# Fitting a nanobody to a Nocardiopsis acyl carrier protein

How does a binder grip a small helical surface that mixes acidic, basic and polar groups with only a few greasy side chains? Polar groups covered by a binder lose their water and need new partners, while nonpolar ones need a close fit. That is the problem this acyl carrier protein from Nocardiopsis poses for a nanobody. All structures and outcomes here are computed predictions, untested by experiment.

Target: MSATQDLFFDIFSTVAGVPLEELATDATLDSLDVDSLLLIELTVAVQKRTGVVIEETDMVPEATLGEIVALLDKQLQEA

Starting nanobody: QVQLVESGGGLVQAGGSLRLSCAASGFTIRNLAAHWYRQAPGKEREWVAAIFGDDDSTHYADSVKGRFTISRDNAKNTVYLQMNSLKPEDTAVYYCNVREVLGLGTVEKYWGQGTQVTVSS

Here is the predicted structure of the unmutated complex.
Amino acid sequence: MSATQDLFFDIFSTVAGVPLEELATDATLDSLDVDSLLLIELTVAVQKRTGVVIEETDMVPEATLGEIVALLDKQLQEA
Amino acid sequence: QVQLVESGGGLVQAGGSLRLSCAASGFTIRNLAAHWYRQAPGKEREWVAAIFGDDDSTHYADSVKGRFTISRDNAKNTVYLQMNSLKPEDTAVYYCNVREVLGLGTVEKYWGQGTQVTVSS
Repeated sequence: MSATQDLFFDIFSTVAGVPLEELATDATLDSLDVDSLLLIELTVAVQKRTGVVIEETDMVPEATLGEIVALLDKQLQEA
Repeated sequence: QVQLVESGGGLVQAGGSLRLSCAASGFTIRNLAAHWYRQAPGKEREWVAAIFGDDDSTHYADSVKGRFTISRDNAKNTVYLQMNSLKPEDTAVYYCNVREVLGLGTVEKYWGQGTQVTVSS
């Protein structure tokens, strides 16, 4: 599990109130009942901790947690 | 006036150590995400390490994990990169980057001028 994955799962668990053990990289946002308000809360939390801005257009209901982690990794590398 | 100034670079033999400093002025680094990047001649800039806001958790590129340590001293408004077991492939200009949240979807990125690290065999 990458350091970025650990960070994102921690944020997701805290913001969404989902236990860490229920999170998996292949879980989709809609399978975890993430709505637009929760999505905003997640992106704000990520931005605050890492300084990475995730575009809401990349956060579609069928996106997996693993795909979002990959976006974070990519944004960190691209500076 | 906002400024980041890196220091601590130099020439060192392989296996040696250096500590880089990134001193901030004009803003406070407390709880801000801070990163180190490096750029070797003829290569693209690559991410090296981060210390994330709020809990100061740290993260490293695979190429430096176990050898480099990023840290922060809020009293001195400074970010550090301790580099141990240096290798010739670590030769690069090292840049400090700090990110400040100005609003939703708006992050300011501050860069230093860079400090040269040269590792000789």

Residues are numbered sequentially along each chain, not by an antibody scheme. Each round mutates the best design so far.

## Across CDR2 and CDR3

What comes of H59->S + R99->L + L104->S, one mutation in CDR2 and two in CDR3? The result is a far better predicted binder, and all three are carried forward. H59 lay against the target's L7, whereas S59 donates a hydrogen bond to its D10. R99 bonded to the backbone of target G51; L99 instead packs against target T50 and G51. L104 grazed the target, and S104 makes no lasting contact.

The pose also shifts. The nanobody's H35 moves its backbone hydrogen bond from target T50 to R49, and framework R45 replaces Y37 as the partner of target L76. No single mutation can take the credit.

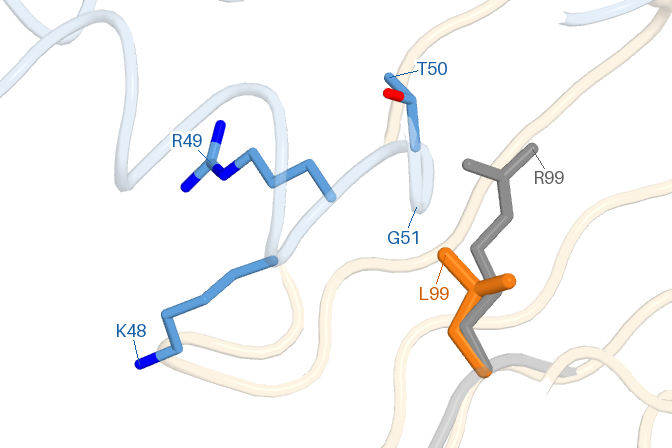
R99->L near target R49, T50 and G51, with the old binder laid onto the new pose, the old side chain gray, the new one orange and target residues blue. Throughout, dashed lines are the polar contacts of just the one model drawn; the text counts only contacts that most of the models share.

## The aromatic and acidic residues of CDR2

What does F52->D do? It is predicted to weaken binding sharply. F52 rests on the target's L7 and R49, and with aspartate the model finds no reliable pose. An acid could in principle pair with arginine, but it probably cannot replace the ring's broad nonpolar surface.

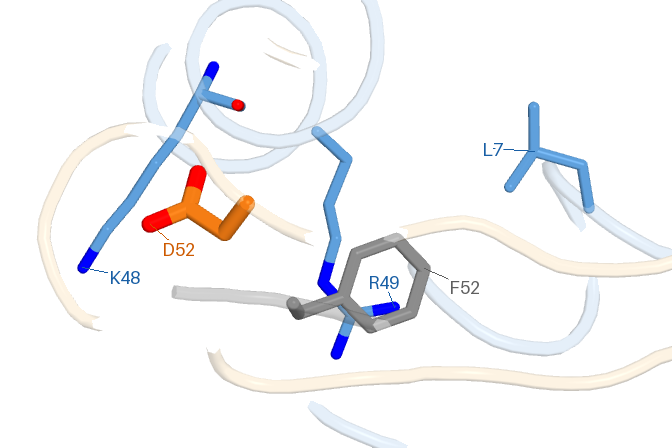
F52->D beside target L7, K48 and R49.

How does D54->Y fare? It ranks far worse. D54 forms a salt bridge with target R49, which neutral tyrosine cannot do. The complex becomes uncertain, plausibly through lost charge, added bulk or both.

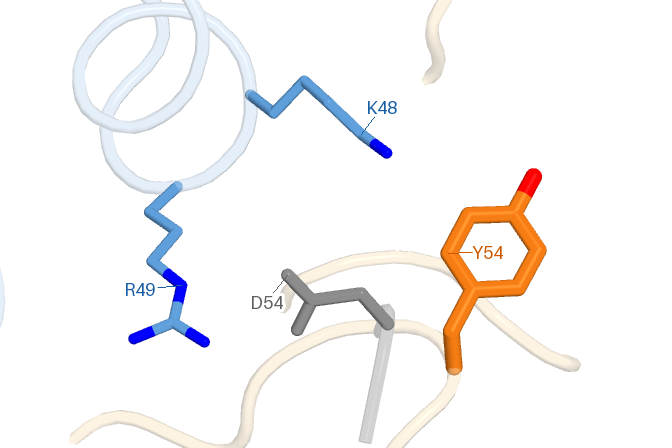
D54->Y, overlaid on the earlier pose, near target K48 and R49.

What about D54->N + S59->I + G105->S? The trio comes out far behind in the prediction, with no dependable pose. Asparagine removes a charge facing target R49, and isoleucine lacks the hydroxyl that bonds to target D10. Serine adds a side chain in CDR3 where the G105 backbone bonds to target Q47. Any of these could matter.

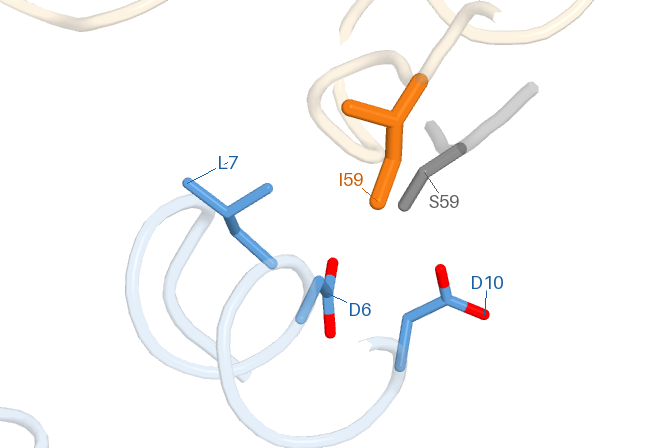
S59->I near target D6, L7 and D10.

## Where the three loops meet the target

How does the design take S57->N + L99->M + V107->L? It becomes a much poorer predicted binder. S57 in CDR2 only brushes target R49, L99 covers T50 and G51, and V107 in CDR3 meets Q47 and G51. All three replacements reach further, so crowding is possible, but no trustworthy structure emerges to show it.

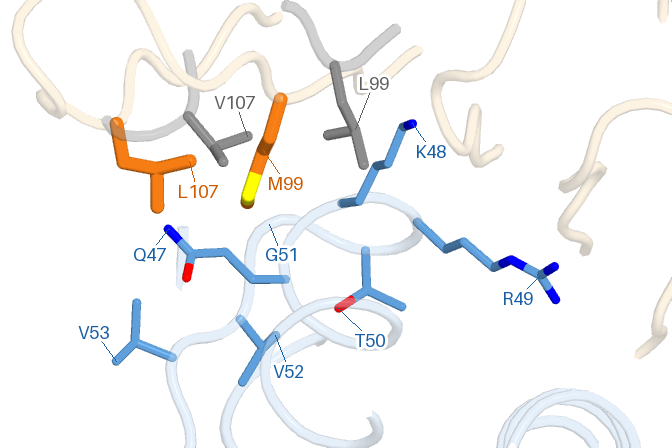
L99->M and V107->L along target residues Q47 to V53.

Where does A33->W + F52->M + D54->Q land? Far behind in the prediction, without a settled pose. Tryptophan puts a large ring in CDR1, where A33 just reaches target K48 and R49. Meanwhile the F52 ring and the D54 charge both go, so three neighbours of that arginine change at once.

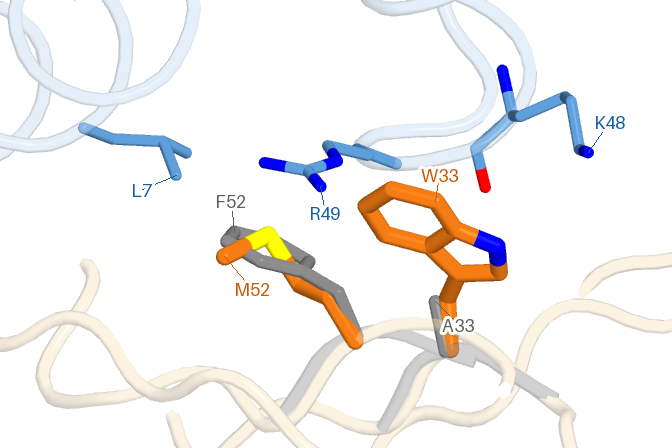
A33->W and F52->M, overlaid on the earlier pose, near target L7, K48 and R49.

What follows from D54->P + L99->I + K109->T? The set is predicted to be strongly deleterious, and the nanobody cannot be placed with confidence. Proline gives up the salt bridge to target R49 and constrains the loop. The other two reshape CDR3 side chains lying on target G51, and their own effects remain unknown.

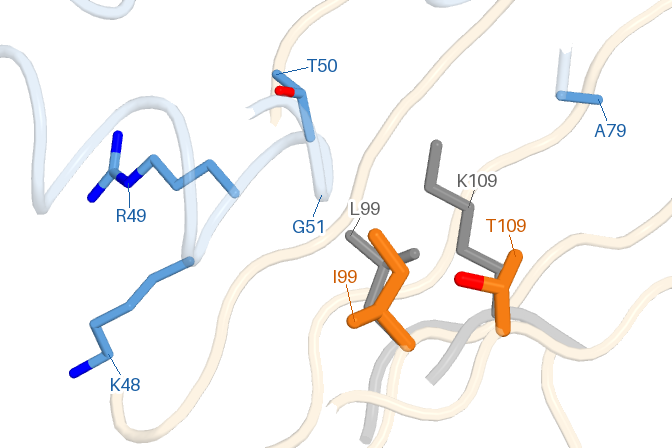
L99->I and K109->T, overlaid on the earlier pose, near target T50, G51 and A79.

What happens with S59->Y alone? It ranks far worse. Tyrosine keeps a hydroxyl but holds it much further from the backbone, probably out of position for serine's bond to target D10. No clear pose results.

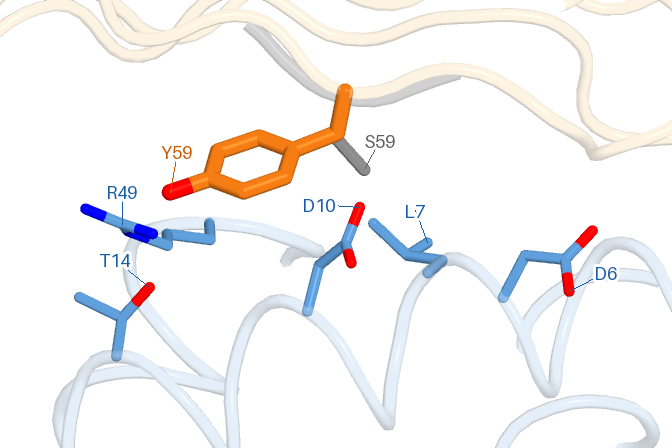
S59->Y, overlaid on the earlier pose, near target D6, L7 and D10.

And F52->W? Binding is predicted to weaken greatly, and the pose is unresolved. Tryptophan is still aromatic and could in principle cover target L7 and R49. The result suggests that ring size and shape matter here as well as nonpolar character.

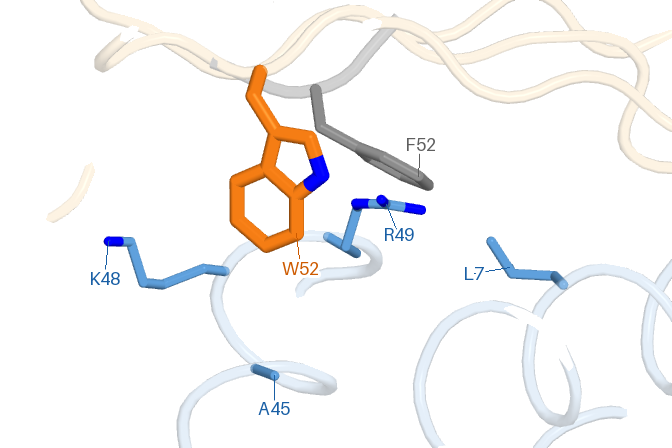
F52->W beside target L7, K48 and R49.

What is the effect of S57->N + S59->N + L99->H? It yields a far poorer predicted binder with no reliable placement. Amides replace the serines near target R49 and D10, and a polar ring replaces the leucine on target T50 and G51. The mutations cannot be judged separately.

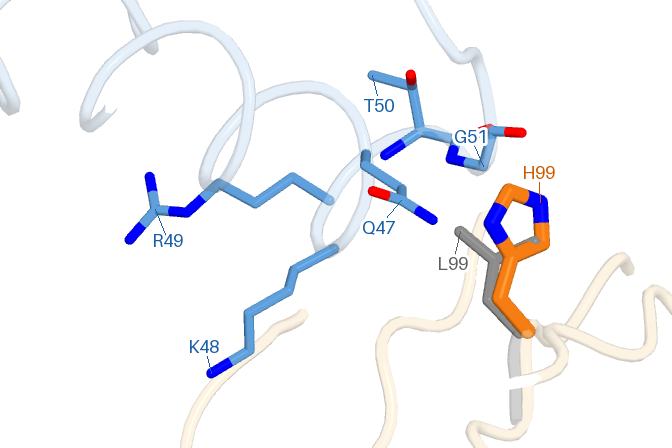
L99->H, overlaid on the earlier pose, near target R49, T50 and G51.

## CDR2 and the base of CDR3

How does F52->P + D54->E + S59->N compare? It falls far behind in the prediction, and its pose is in doubt. Glutamate keeps the charge that faces target R49, but the ring on target L7 and the serine at target D10 are both gone. This round says little about glutamate itself.

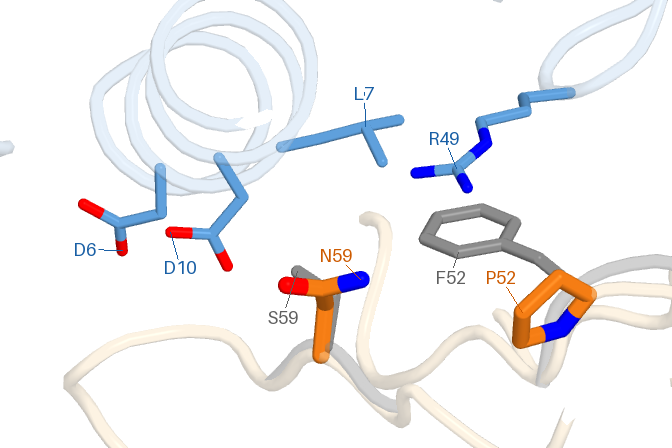
S59->N and F52->P, overlaid on the earlier pose, near target L7, D10 and R49.

What does F52->E bring? It is predicted to be highly deleterious, again without a credible pose. Glutamate reaches further than aspartate but is an equally poor match for target L7. With the nanobody's D54 and D55 already beside target R49, another acid may have little to add.

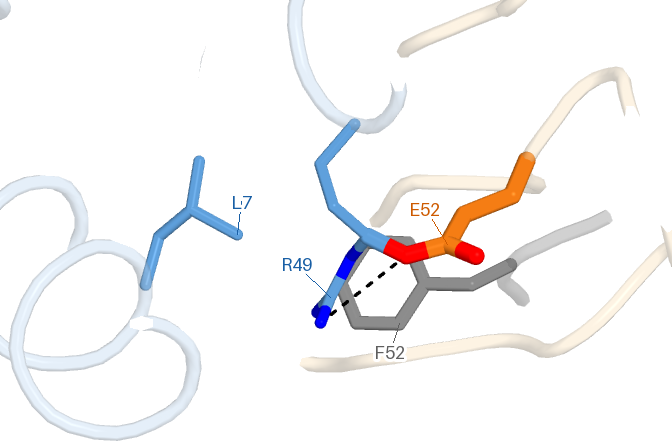
F52->E beside target L7 and R49.

How do S59->T + L99->N + G105->A turn out? Together they rank far worse and leave the complex undefined. Threonine and alanine each add just a methyl group, near target D10 and Q47 respectively, while asparagine makes the contact with target T50 and G51 polar. Which is responsible is unclear.

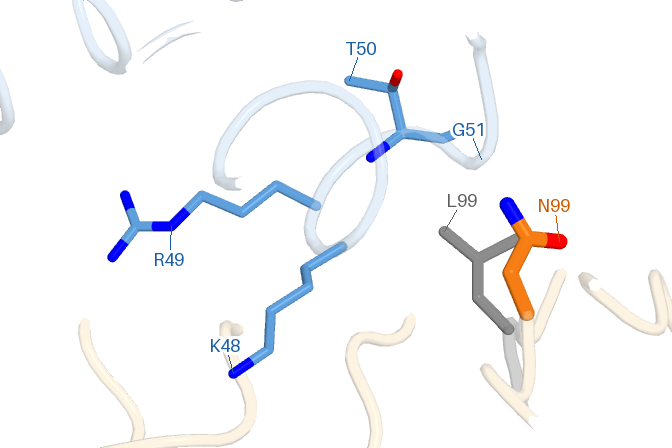
L99->N, overlaid on the earlier pose, near target R49, T50 and G51.

What of S59->R? It makes a much poorer predicted binder. A positive charge might seem suited to target D10, yet no convincing pose forms. Arginine is probably too long for the spot from which serine makes its hydrogen bond.

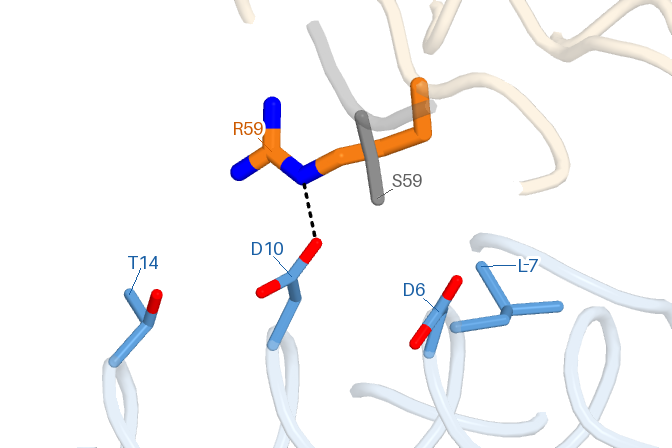
S59->R near target D6, L7, D10 and T14.

What does L99->V change? It is predicted to strengthen binding, and this becomes the best design so far. Valine packs against target T50 and G51 just as leucine did, so the contacts alone do not explain the gain. Its shorter, less flexible side chain may sit more easily against this stretch of the target.

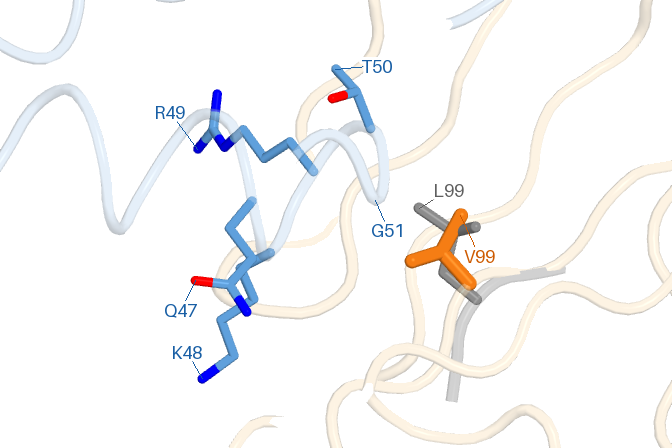
L99->V beside target residues Q47 to G51.

With V99 in place, how does S59->Q do? It comes out far behind in the prediction, with no firm pose. Glutamine could donate a hydrogen bond to target D10, but like tyrosine and arginine it is much longer than serine. Reach again seems the likely difficulty.

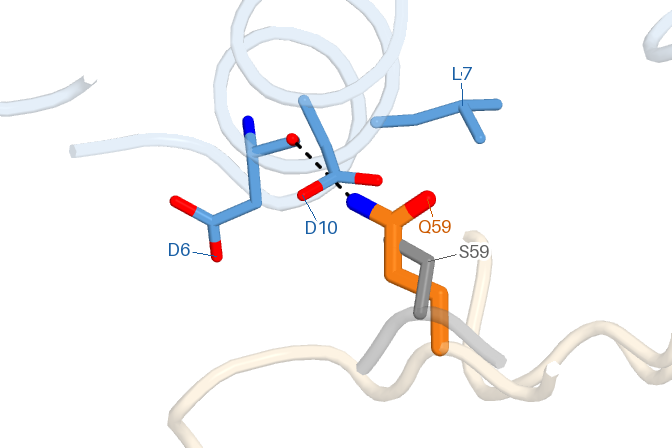
S59->Q near target D6, L7 and D10.

## CDR1 and the neighbouring loops

What results from A33->Y + H35->L + F52->E? Binding is predicted to weaken severely, and no pose is well supported. Tyrosine adds bulk where A33 now touches target R49, and leucine cannot make the hydrogen bond from H35 to that residue's backbone. F52->E was already very costly alone, so the CDR1 mutations cannot be judged.

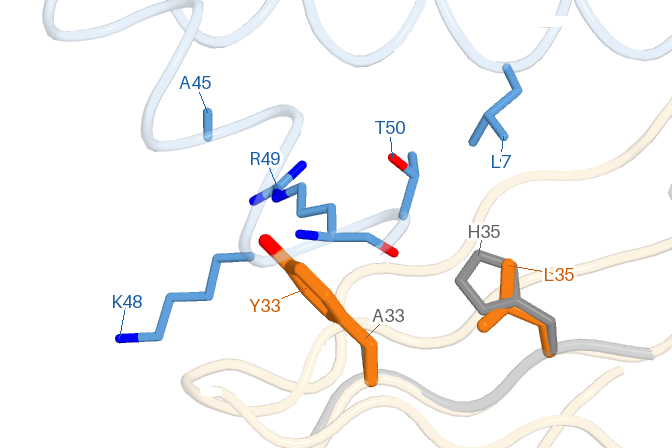
A33->Y and H35->L, overlaid on the earlier pose, near target K48, R49 and T50.

Where does D54->S + G105->S + K109->R rank? Far worse, with the placement uncertain. Arginine preserves the charge of K109 beside target G51, but the serines remove a salt bridge to target R49 and replace the glycine bonded to target Q47. Either is a plausible cause, though neither is isolated.

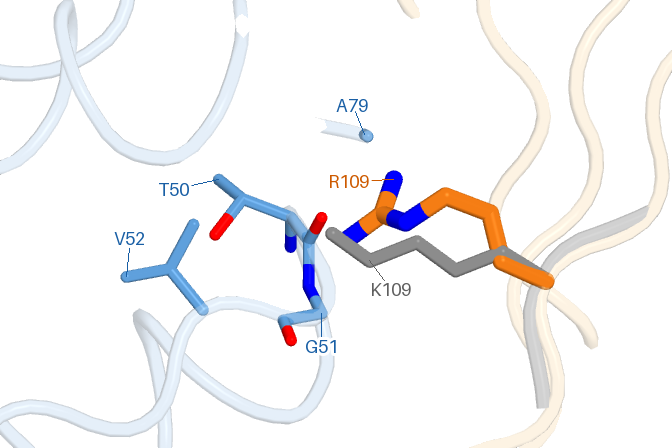
K109->R, overlaid on the earlier pose, near target T50, G51 and A79.

What does S57->L do? It is predicted to be very deleterious and gives no dependable pose. S57 makes only glancing contact with target R49, which does little to explain so large an effect. Serine may support the shape of CDR2, or leucine may crowd its neighbours.

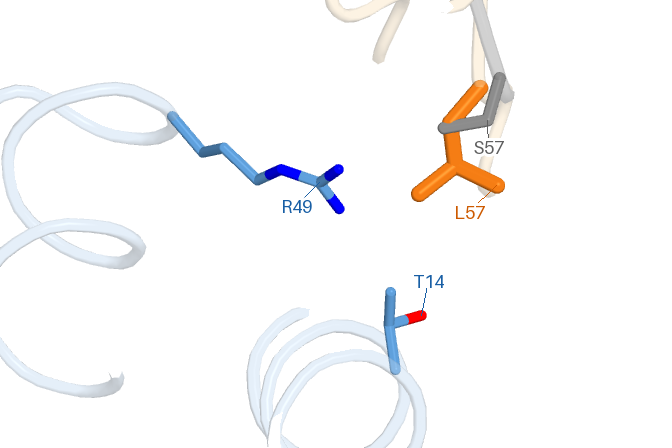
S57->L, overlaid on the earlier pose, near target T14 and R49.

## What this target wants

The best design overall carries H59->S + R99->V + L104->S. It is a far better predicted binder than the start, although its modelled interface is only moderately confident.

Final nanobody: QVQLVESGGGLVQAGGSLRLSCAASGFTIRNLAAHWYRQAPGKEREWVAAIFGDDDSTSYADSVKGRFTISRDNAKNTVYLQMNSLKPEDTAVYYCNVVEVLGSGTVEKYWGQGTQVTVSS

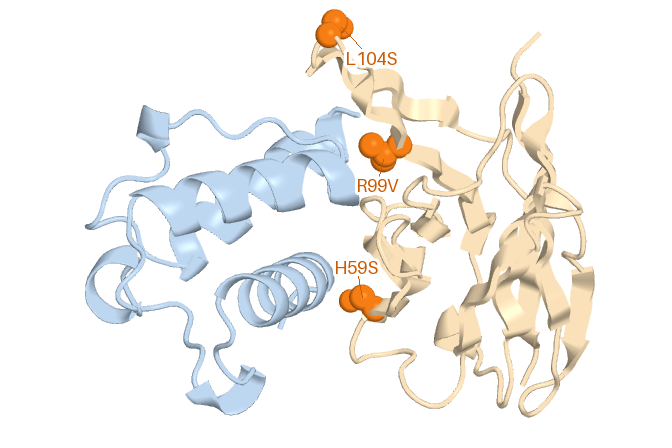
The whole final complex, with the target pale blue, the nanobody pale orange and side chains that differ from the start as orange spheres.

The predictions favor surrounding target R49 with varied chemistry: the nanobody's F52 ring, which also covers target L7, the acids D54 and D55 for salt bridges, and H35 for a backbone hydrogen bond. They favor small serines at nanobody positions 57 and 59, the latter bonding to target D10, and a compact nonpolar valine at 99 against target T50 and G51.

In the model, the nanobody's V101, G105 and V107 meet target Q47. Framework R45, W47 and W111 extend the interface to the target's first helix and C-terminal end. None of these is tested alone.

The changes the predictions most clearly disfavor are acids or tryptophan at nanobody position 52, tyrosine at 54, leucine at 57, and long side chains in place of S59, even polar or positively charged ones.